Engineer: The binder covers a surface of strands, loops and a little helix on a bacterial Ig-like domain-containing protein from Bacteroidota.

The target sequence is: MKNLILFIISTTLLLSCTQTKQKEEEQLDKNEQVKDVIGKSVSLSVKPNVFKLSELPDTVTITMTNNTTDTITTGLHYYIEKLENKEWKEISPKDMLFHDLGWQLRPTDTKNFEKKLYKDQISYKVGKYRIVKYYLNSDYQKTKKDFHMYAEFEVE

The starting 80-residue minibinder is: MEIELKVGDKTYHVEIKNRAPGRFVFRLVDLDNLRINTVYFNRSEEKELTPEIIEEGLKKISADVENKDEFIEKVRKRLQ

Predicted starting complex, target first:
Amino acid sequence: MKNLILFIISTTLLLSCTQTKQKEEEQLDKNEQVKDVIGKSVSLSVKPNVFKLSELPDTVTITMTNNTTDTITTGLHYYIEKLENKEWKEISPKDMLFHDLGWQLRPTDTKNFEKKLYKDQISYKVGKYRIVKYYLNSDYQKTKKDFHMYAEFEVE
Amino acid sequence: MEIELKVGDKTYHVEIKNRAPGRFVFRLVDLDNLRINTVYFNRSEEKELTPEIIEEGLKKISADVENKDEFIEKVRKRLQ
Repeated sequence: MKNLILFIISTTLLLSCTQTKQKEEEQLDKNEQVKDVIGKSVSLSVKPNVFKLSELPDTVTITMTNNTTDTITTGLHYYIEKLENKEWKEISPKDMLFHDLGWQLRPTDTKNFEKKLYKDQISYKVGKYRIVKYYLNSDYQKTKKDFHMYAEFEVE
Repeated sequence: MEIELKVGDKTYHVEIKNRAPGRFVFRLVDLDNLRINTVYFNRSEEKELTPEIIEEGLKKISADVENKDEFIEKVRKRLQ
């Protein structure tokens, strides 16, 4: 593992927040997303990531992979956003409860989650969507900081 | 808001957060093993946390806490 992660963490807090105008224009939780470092980050994806509206499944499989040198913890909580007018809008049903067992992912671990799309409560349209999940680093007892990850998909 | 408190022999981190108007998150983390309970509220009419929403959230995230009444009382005191 390169020491780049250590440099990026300290430099990323300042430079990443100022490097892209889009990050400065976002009003939601700007510091919660960990910047992706080459091969040194937590990733989240959905596969397949393109669905026909008429064939939208009831659930999707998202995959979280820990490419860091730290053991991370995640839970079952997620929400769904839709891209509307250049903004991500949350479309998840009201009052969702998630009873989590903390799932630890050691370096290189991968975990799949089956996540409902709530088709009976959400009127899906053609567009771009994402599933949002979180994780905690092993130093959470000290920092109390969580991070958010996104798995994008399209409905066409 | 974040609260750390001890109930019995366990230590908890409680997060009560208004992510956006009407978007409330209650999170309970058992700091000894990182077990997590999360309740998410999506309200269209209530843009701010109210005492009623706070009580409902605390009851839901603490459903499996062994000393639930003590937990809730301690959180209430910290919110004052």

Analyst: Every structure and binding effect we discuss is computed, not measured.

Engineer: What does H13K/I36P/N42R do, on binder strands 2 and 4?

Analyst: Predicted binding is about level, so the start remains the working design. In a different pose, Lys13 loses histidine's contacts with target Tyr140 and Lys144, while Arg42 trades target Ser92 and Lys94 for an Asp95 salt bridge. Pro36, lacking an amide hydrogen, drops the backbone bond to target Asp100.

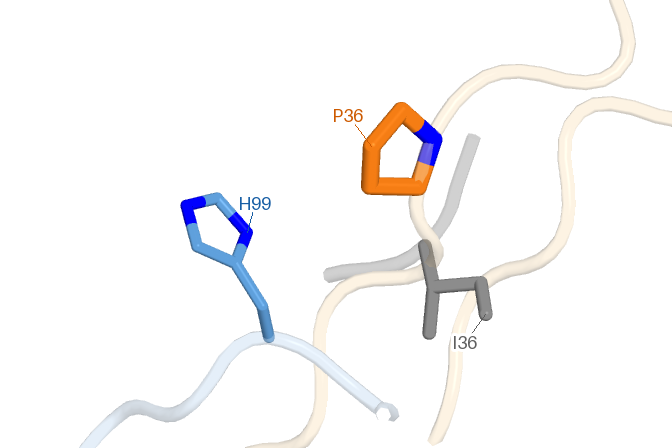
I36P near target His99, old binder overlaid on the new pose, with the old side chain gray, the new orange and target residues blue. These views use one predicted model apiece and draw its polar contacts as dashes; a bond that most other predictions lack is treated as absent in the text.

Engineer: And I36R alone?

Analyst: It underperforms in silico. Ile36 lies against target Asp100 and Tyr134, and arginine yields no reliable pose. A long, charged side chain may suit that partly aromatic patch poorly.

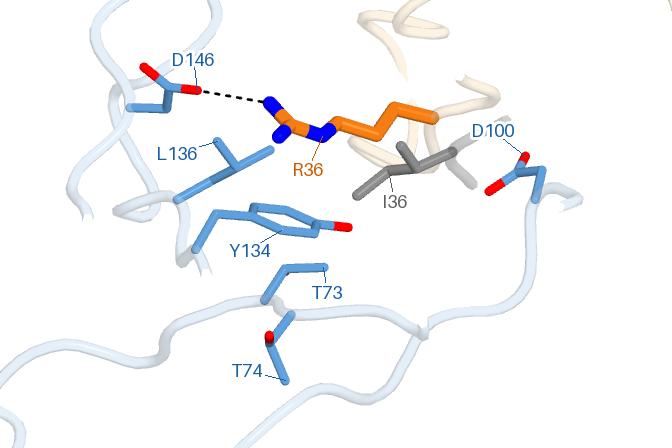
I36R with target Asp100, Tyr134 and Leu136.

Engineer: What about Y40R, on strand 4?

Analyst: Predicted binding is stronger, making this the working design. Tyrosine's hydrogen bond to target Glu90 becomes a salt bridge, and Arg40 reaches target His77 and Tyr79 while keeping the backbone bond to Met96. Charge pairing plausibly helps.

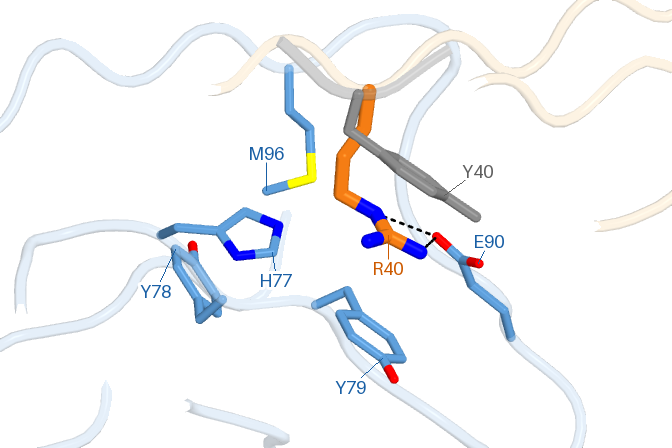
Y40R with target His77, Tyr79, Glu90 and Met96.

Engineer: How does R23F/R40Y/N42S fare, on strands 3 and 4?

Analyst: It scores far below the working design, without a dependable pose. Both arginines had salt bridges to target Glu90, and Asn42 bonded to target Ser92 and Lys94. Lost charge pairing may matter, though no edit is isolated.

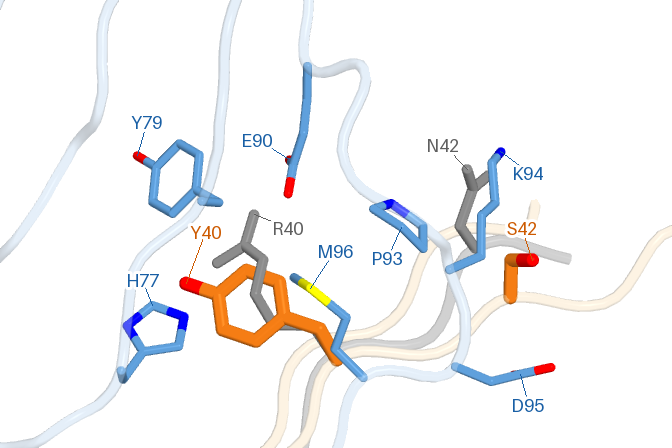
R40Y/N42S with target Glu90, Lys94 and Met96.

Engineer: And E4Q/H13D/R35I, across strands 1, 2 and 4?

Analyst: The predicted effect is strongly negative, and placement is uncertain. Binder Glu4 and His13 had engaged target Lys144, His13 also held target Tyr140, and Arg35 touched target Leu101. Any of these changes could contribute.

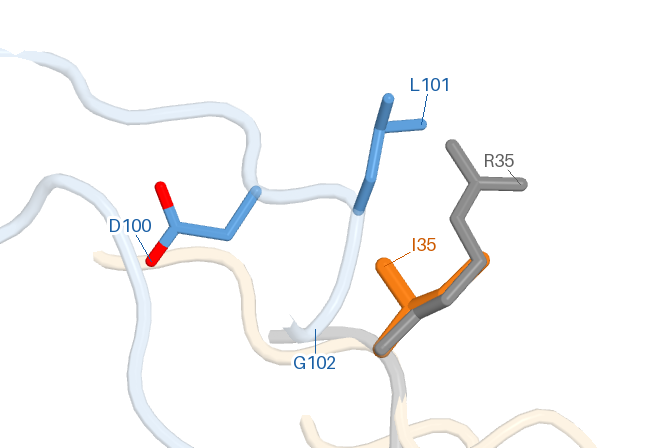
R35I overlaid on the earlier pose, with target Asp100, Leu101 and Gly102.

Engineer: What comes of E15V, on strand 2?

Analyst: It outperforms the working design in silico and replaces it. Neither residue steadily touches the target, so direct contacts don't explain this. Elsewhere, packing against target Tyr134, Leu136 and Tyr140 grows while some hydrogen bonds disappear. Valine's preference for strands may help.

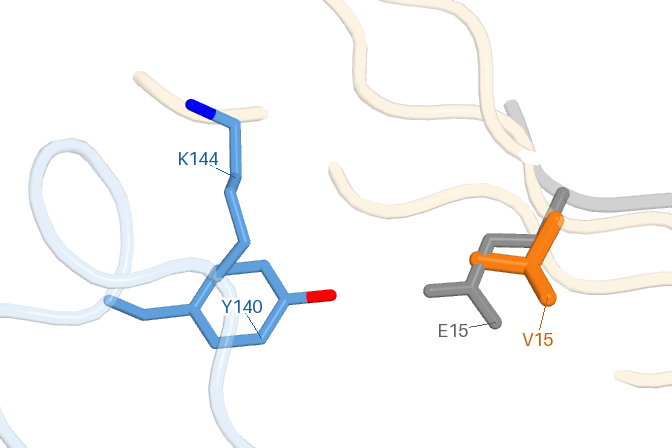
E15V with target Tyr140 and Lys144.

Engineer: What about R19K/L34F/R40Y, on strands 2 and 4?

Analyst: This is a much poorer predicted binder, with no trustworthy pose. It replaces Arg19 and Arg40, partners of target Glu81 and Glu90, and enlarges Leu34 beside target Thr73 and Tyr140. Their effects can't be separated.

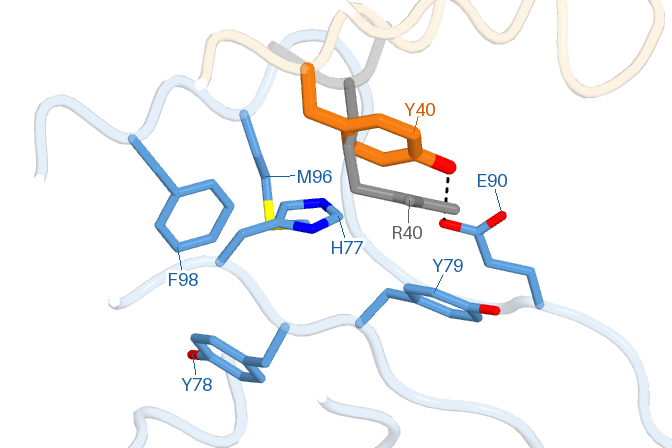
R40Y with target Tyr79, Glu90 and Met96.

Engineer: And L34F/N37H/F41Y, all on strand 4?

Analyst: Predicted binding is much weaker. Phe34 keeps target Tyr140 but loses Thr73. His37 bonds to target His99, giving up asparagine's bond to the Asp100 backbone, and Tyr41 rests against target Asp95 as phenylalanine did. The strand may fit less snugly, since binder Thr38 also loses target Phe98 and Tyr134.

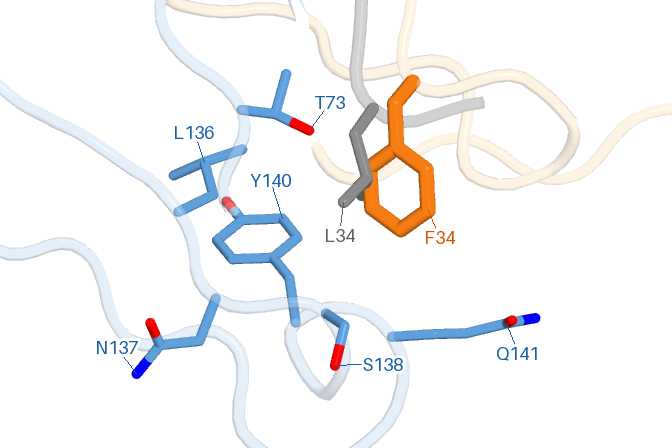
L34F with target Thr73, Leu136 and Tyr140.

Engineer: How about the neighbouring pair R40Y/F41Y?

Analyst: It scores far above the working design and takes its place. Tyr40 leaves arginine's partner, target Glu90, for Asp95 and Leu97. Tyr41 moves from target Asp95 to Tyr78, Tyr79, Met96 and Phe98, taking over the Met96 backbone bond from position 40. This suggests the strand slips by one residue, seating a ring in an aromatic pocket. Each edit has appeared in poorer variants, so they may need each other.

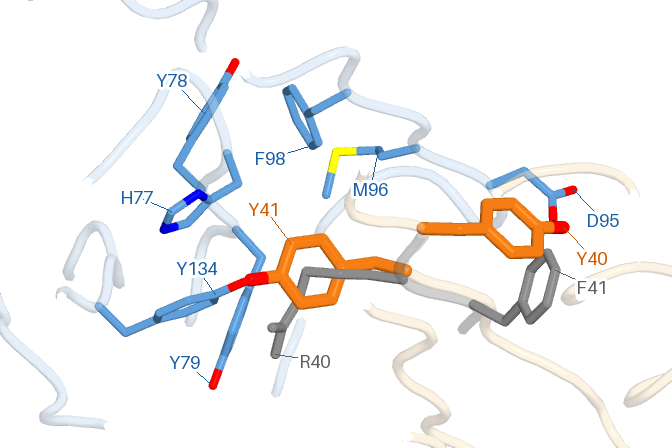
R40Y/F41Y, old binder overlaid on the new pose, with target Tyr78, Tyr79, Asp95 and Phe98.

Engineer: What does H13Y do, on strand 2?

Analyst: It underperforms heavily in silico. Tyr13 still touches target Tyr140 and Lys144 and adds Gln141, but histidine's hydrogen bond to Tyr140 vanishes and the pose shifts. The larger ring probably can't reproduce that geometry.

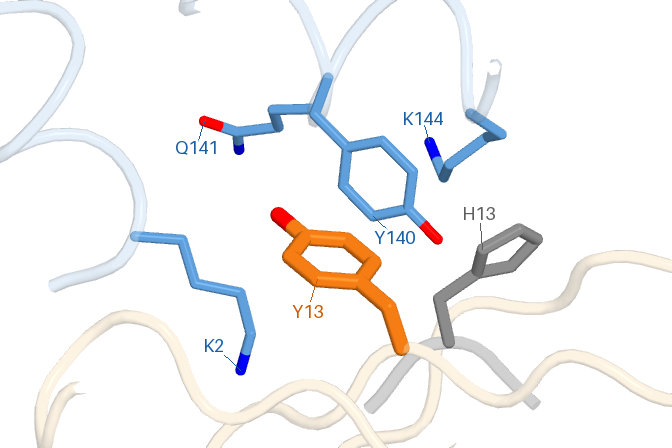
H13Y with target Tyr140, Gln141 and Lys144.

Engineer: And R19K/L34P?

Analyst: The predicted effect is negative. Lys19 preserves arginine's contacts with target Tyr79 and Glu90. Pro34 only grazes target Thr73 and Leu136, whereas leucine lay against Ser138 and Tyr140, and binder Ile36 loses packing too. Proline, a poor strand former, is the likelier cause.

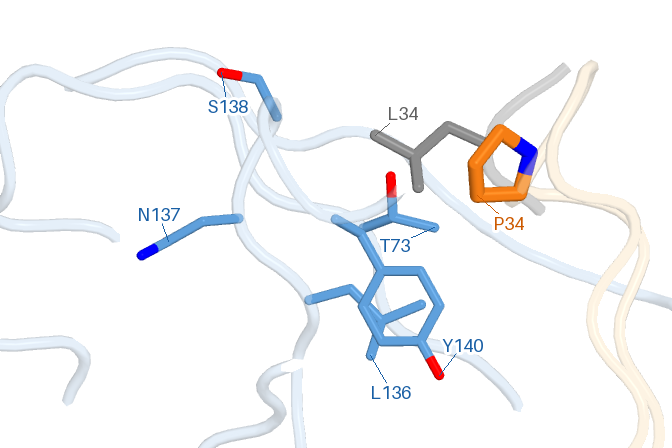
L34P with target Thr73, Leu136, Ser138 and Tyr140.

Engineer: What about E4N, on strand 1?

Analyst: Predicted binding is far weaker. Glu4 forms a salt bridge with target Lys144, which the shorter, neutral asparagine hardly reaches. The pose shifts, suggesting that this charge pair helps position the binder.

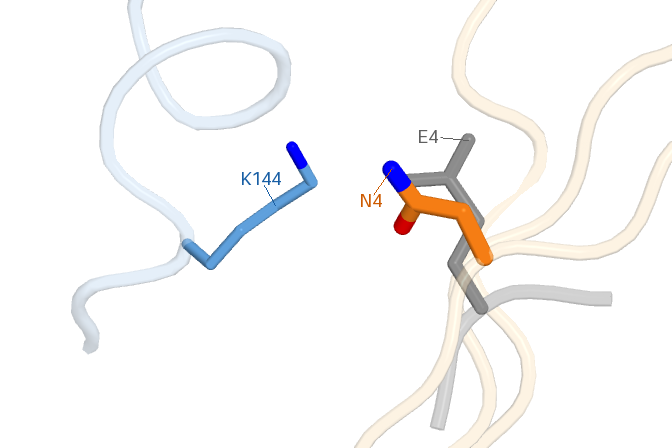
E4N with target Lys144.

Engineer: How does H13Y/R23H/Y41W fare?

Analyst: It scores well below the working design, in a shifted pose. Tyr13 again lacks the bond to target Tyr140, while His23 hydrogen-bonds to target Glu90, which arginine lay against. Trp41 leaves the aromatic pocket for target Asp95. It may be too bulky, although H13Y alone already costs heavily.

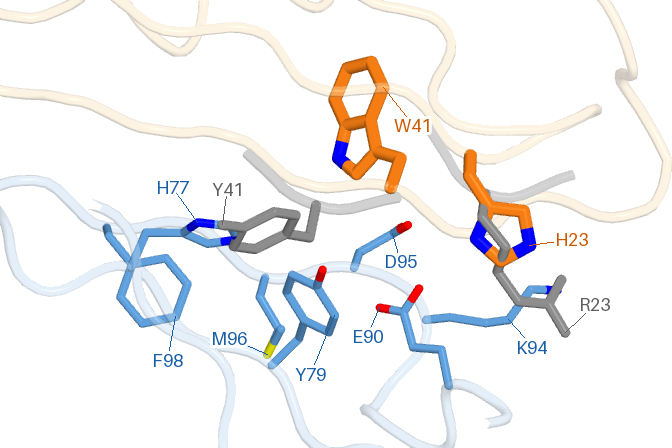
R23H/Y41W with target Tyr79, Glu90, Asp95 and Phe98.

Engineer: And L34F/N37H/E56R, on strand 4 and the helix?

Analyst: This is a better predicted binder and becomes the working design. Phe34 spreads beyond leucine's patch, covering target Thr71 through Thr73 and Leu136 through Ser138, with backbone bonds to Thr73 and Gln104. His37 keeps the backbone bond to target Asp100. Arg56 makes no steady contact, but the edit removes a negative charge near target Asp95. Packing and reduced repulsion may both help. L34F/N37H appeared in a much poorer variant before the apparent strand slip, so context probably matters.

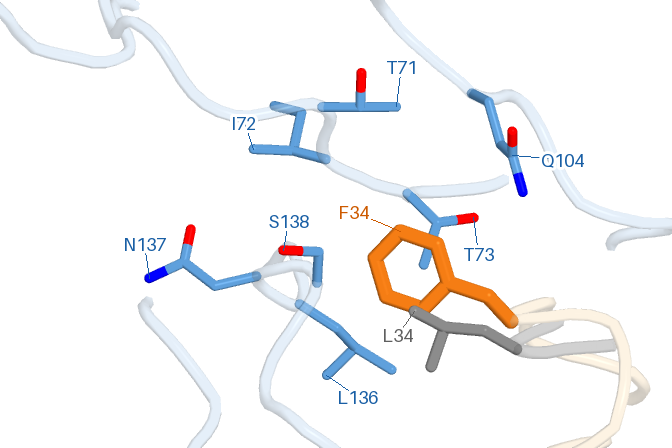
L34F with target Thr71, Ile72, Thr73, Gln104 and Leu136.

Engineer: What comes of R19N/Y40L/R43Y, on strands 2 and 4?

Analyst: The variant underperforms in silico. Asn19 loses the salt bridge to target Glu90, Leu40 keeps target Leu97 but loses the Asp95 hydrogen bond, and Tyr43 keeps target Lys94 but loses Glu90 and Ser92. Thinning these polar contacts plausibly explains it.

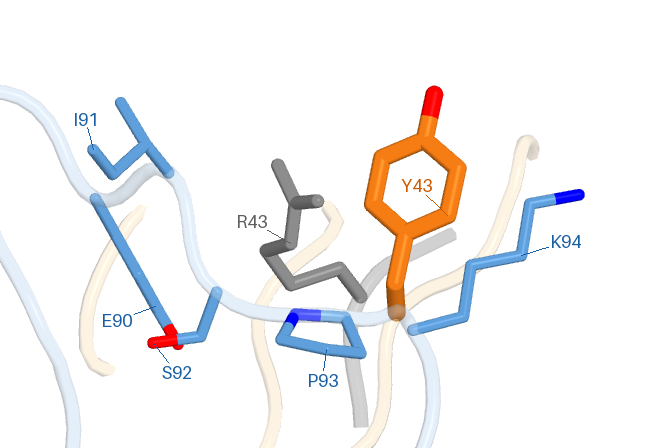
R43Y with target Glu90, Ser92 and Lys94.

Engineer: And Y41I alone?

Analyst: The predicted effect is sharply negative. Ile41 touches target Leu97 instead of filling the aromatic pocket, and the backbone bond to target Met96 goes. Binder Phe34 also loses target Thr71 and Ile72, so the tyrosine may anchor the whole strand.

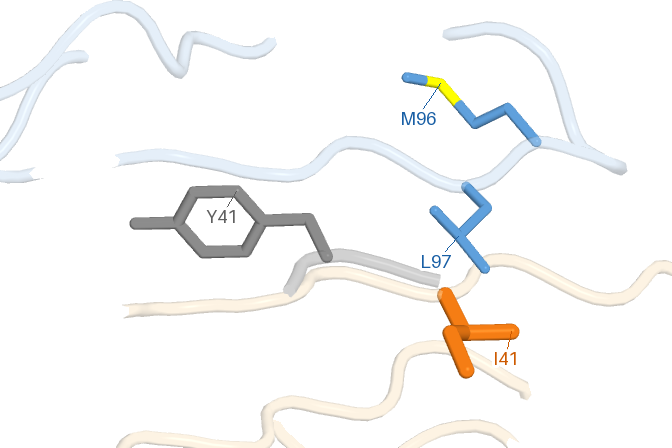
Y41I, old binder overlaid on the new pose, with target Met96 and Leu97.

Engineer: Which design is best overall?

Analyst: The one carrying E15V/L34F/N37H/F41Y/E56R, with position 40 back to tyrosine. It scores far above the start, with a confidently predicted interface.

Its sequence is: MEIELKVGDKTYHVVIKNRAPGRFVFRLVDLDNFRIHTVYYNRSEEKELTPEIIERGLKKISADVENKDEFIEKVRKRLQ

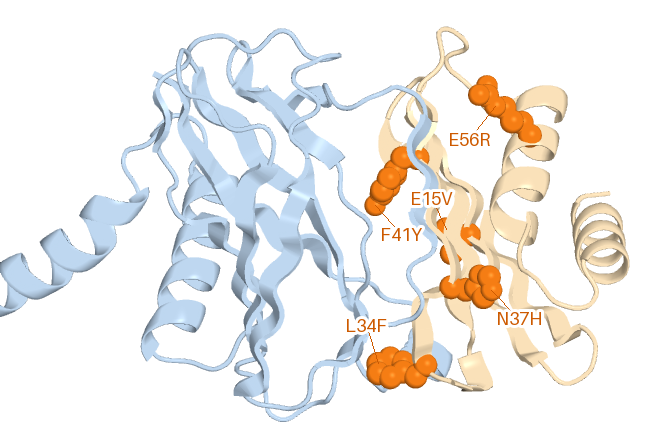
The final complex, target pale blue and binder pale orange, with side chains that differ from the start as orange spheres.

Engineer: What does this target want from a binder?

Analyst: The predictions favor a strand pairing with the target backbone at Lys94, Met96, Phe98 and Asp100. Along it, binder Tyr41 fills the aromatic pocket, Tyr40 meets target Asp95 and Leu97, and hydrophobic Ile36 and Phe34 cover the patch around target Leu136, with phenylalanine apparently suited only to this strand alignment.

Around that strand, they favor binder Glu4 opposite target Lys144, His13 bonded to target Tyr140, and positive side chains near target Glu90. Valine is preferred to glutamate at binder position 15, and removing the acid at 56 may help. They argue against isoleucine at binder position 41, tyrosine at 13, asparagine at 4 and, in the starting design, arginine at 36. Less certainly, they disfavor tryptophan at 41 and proline at 34.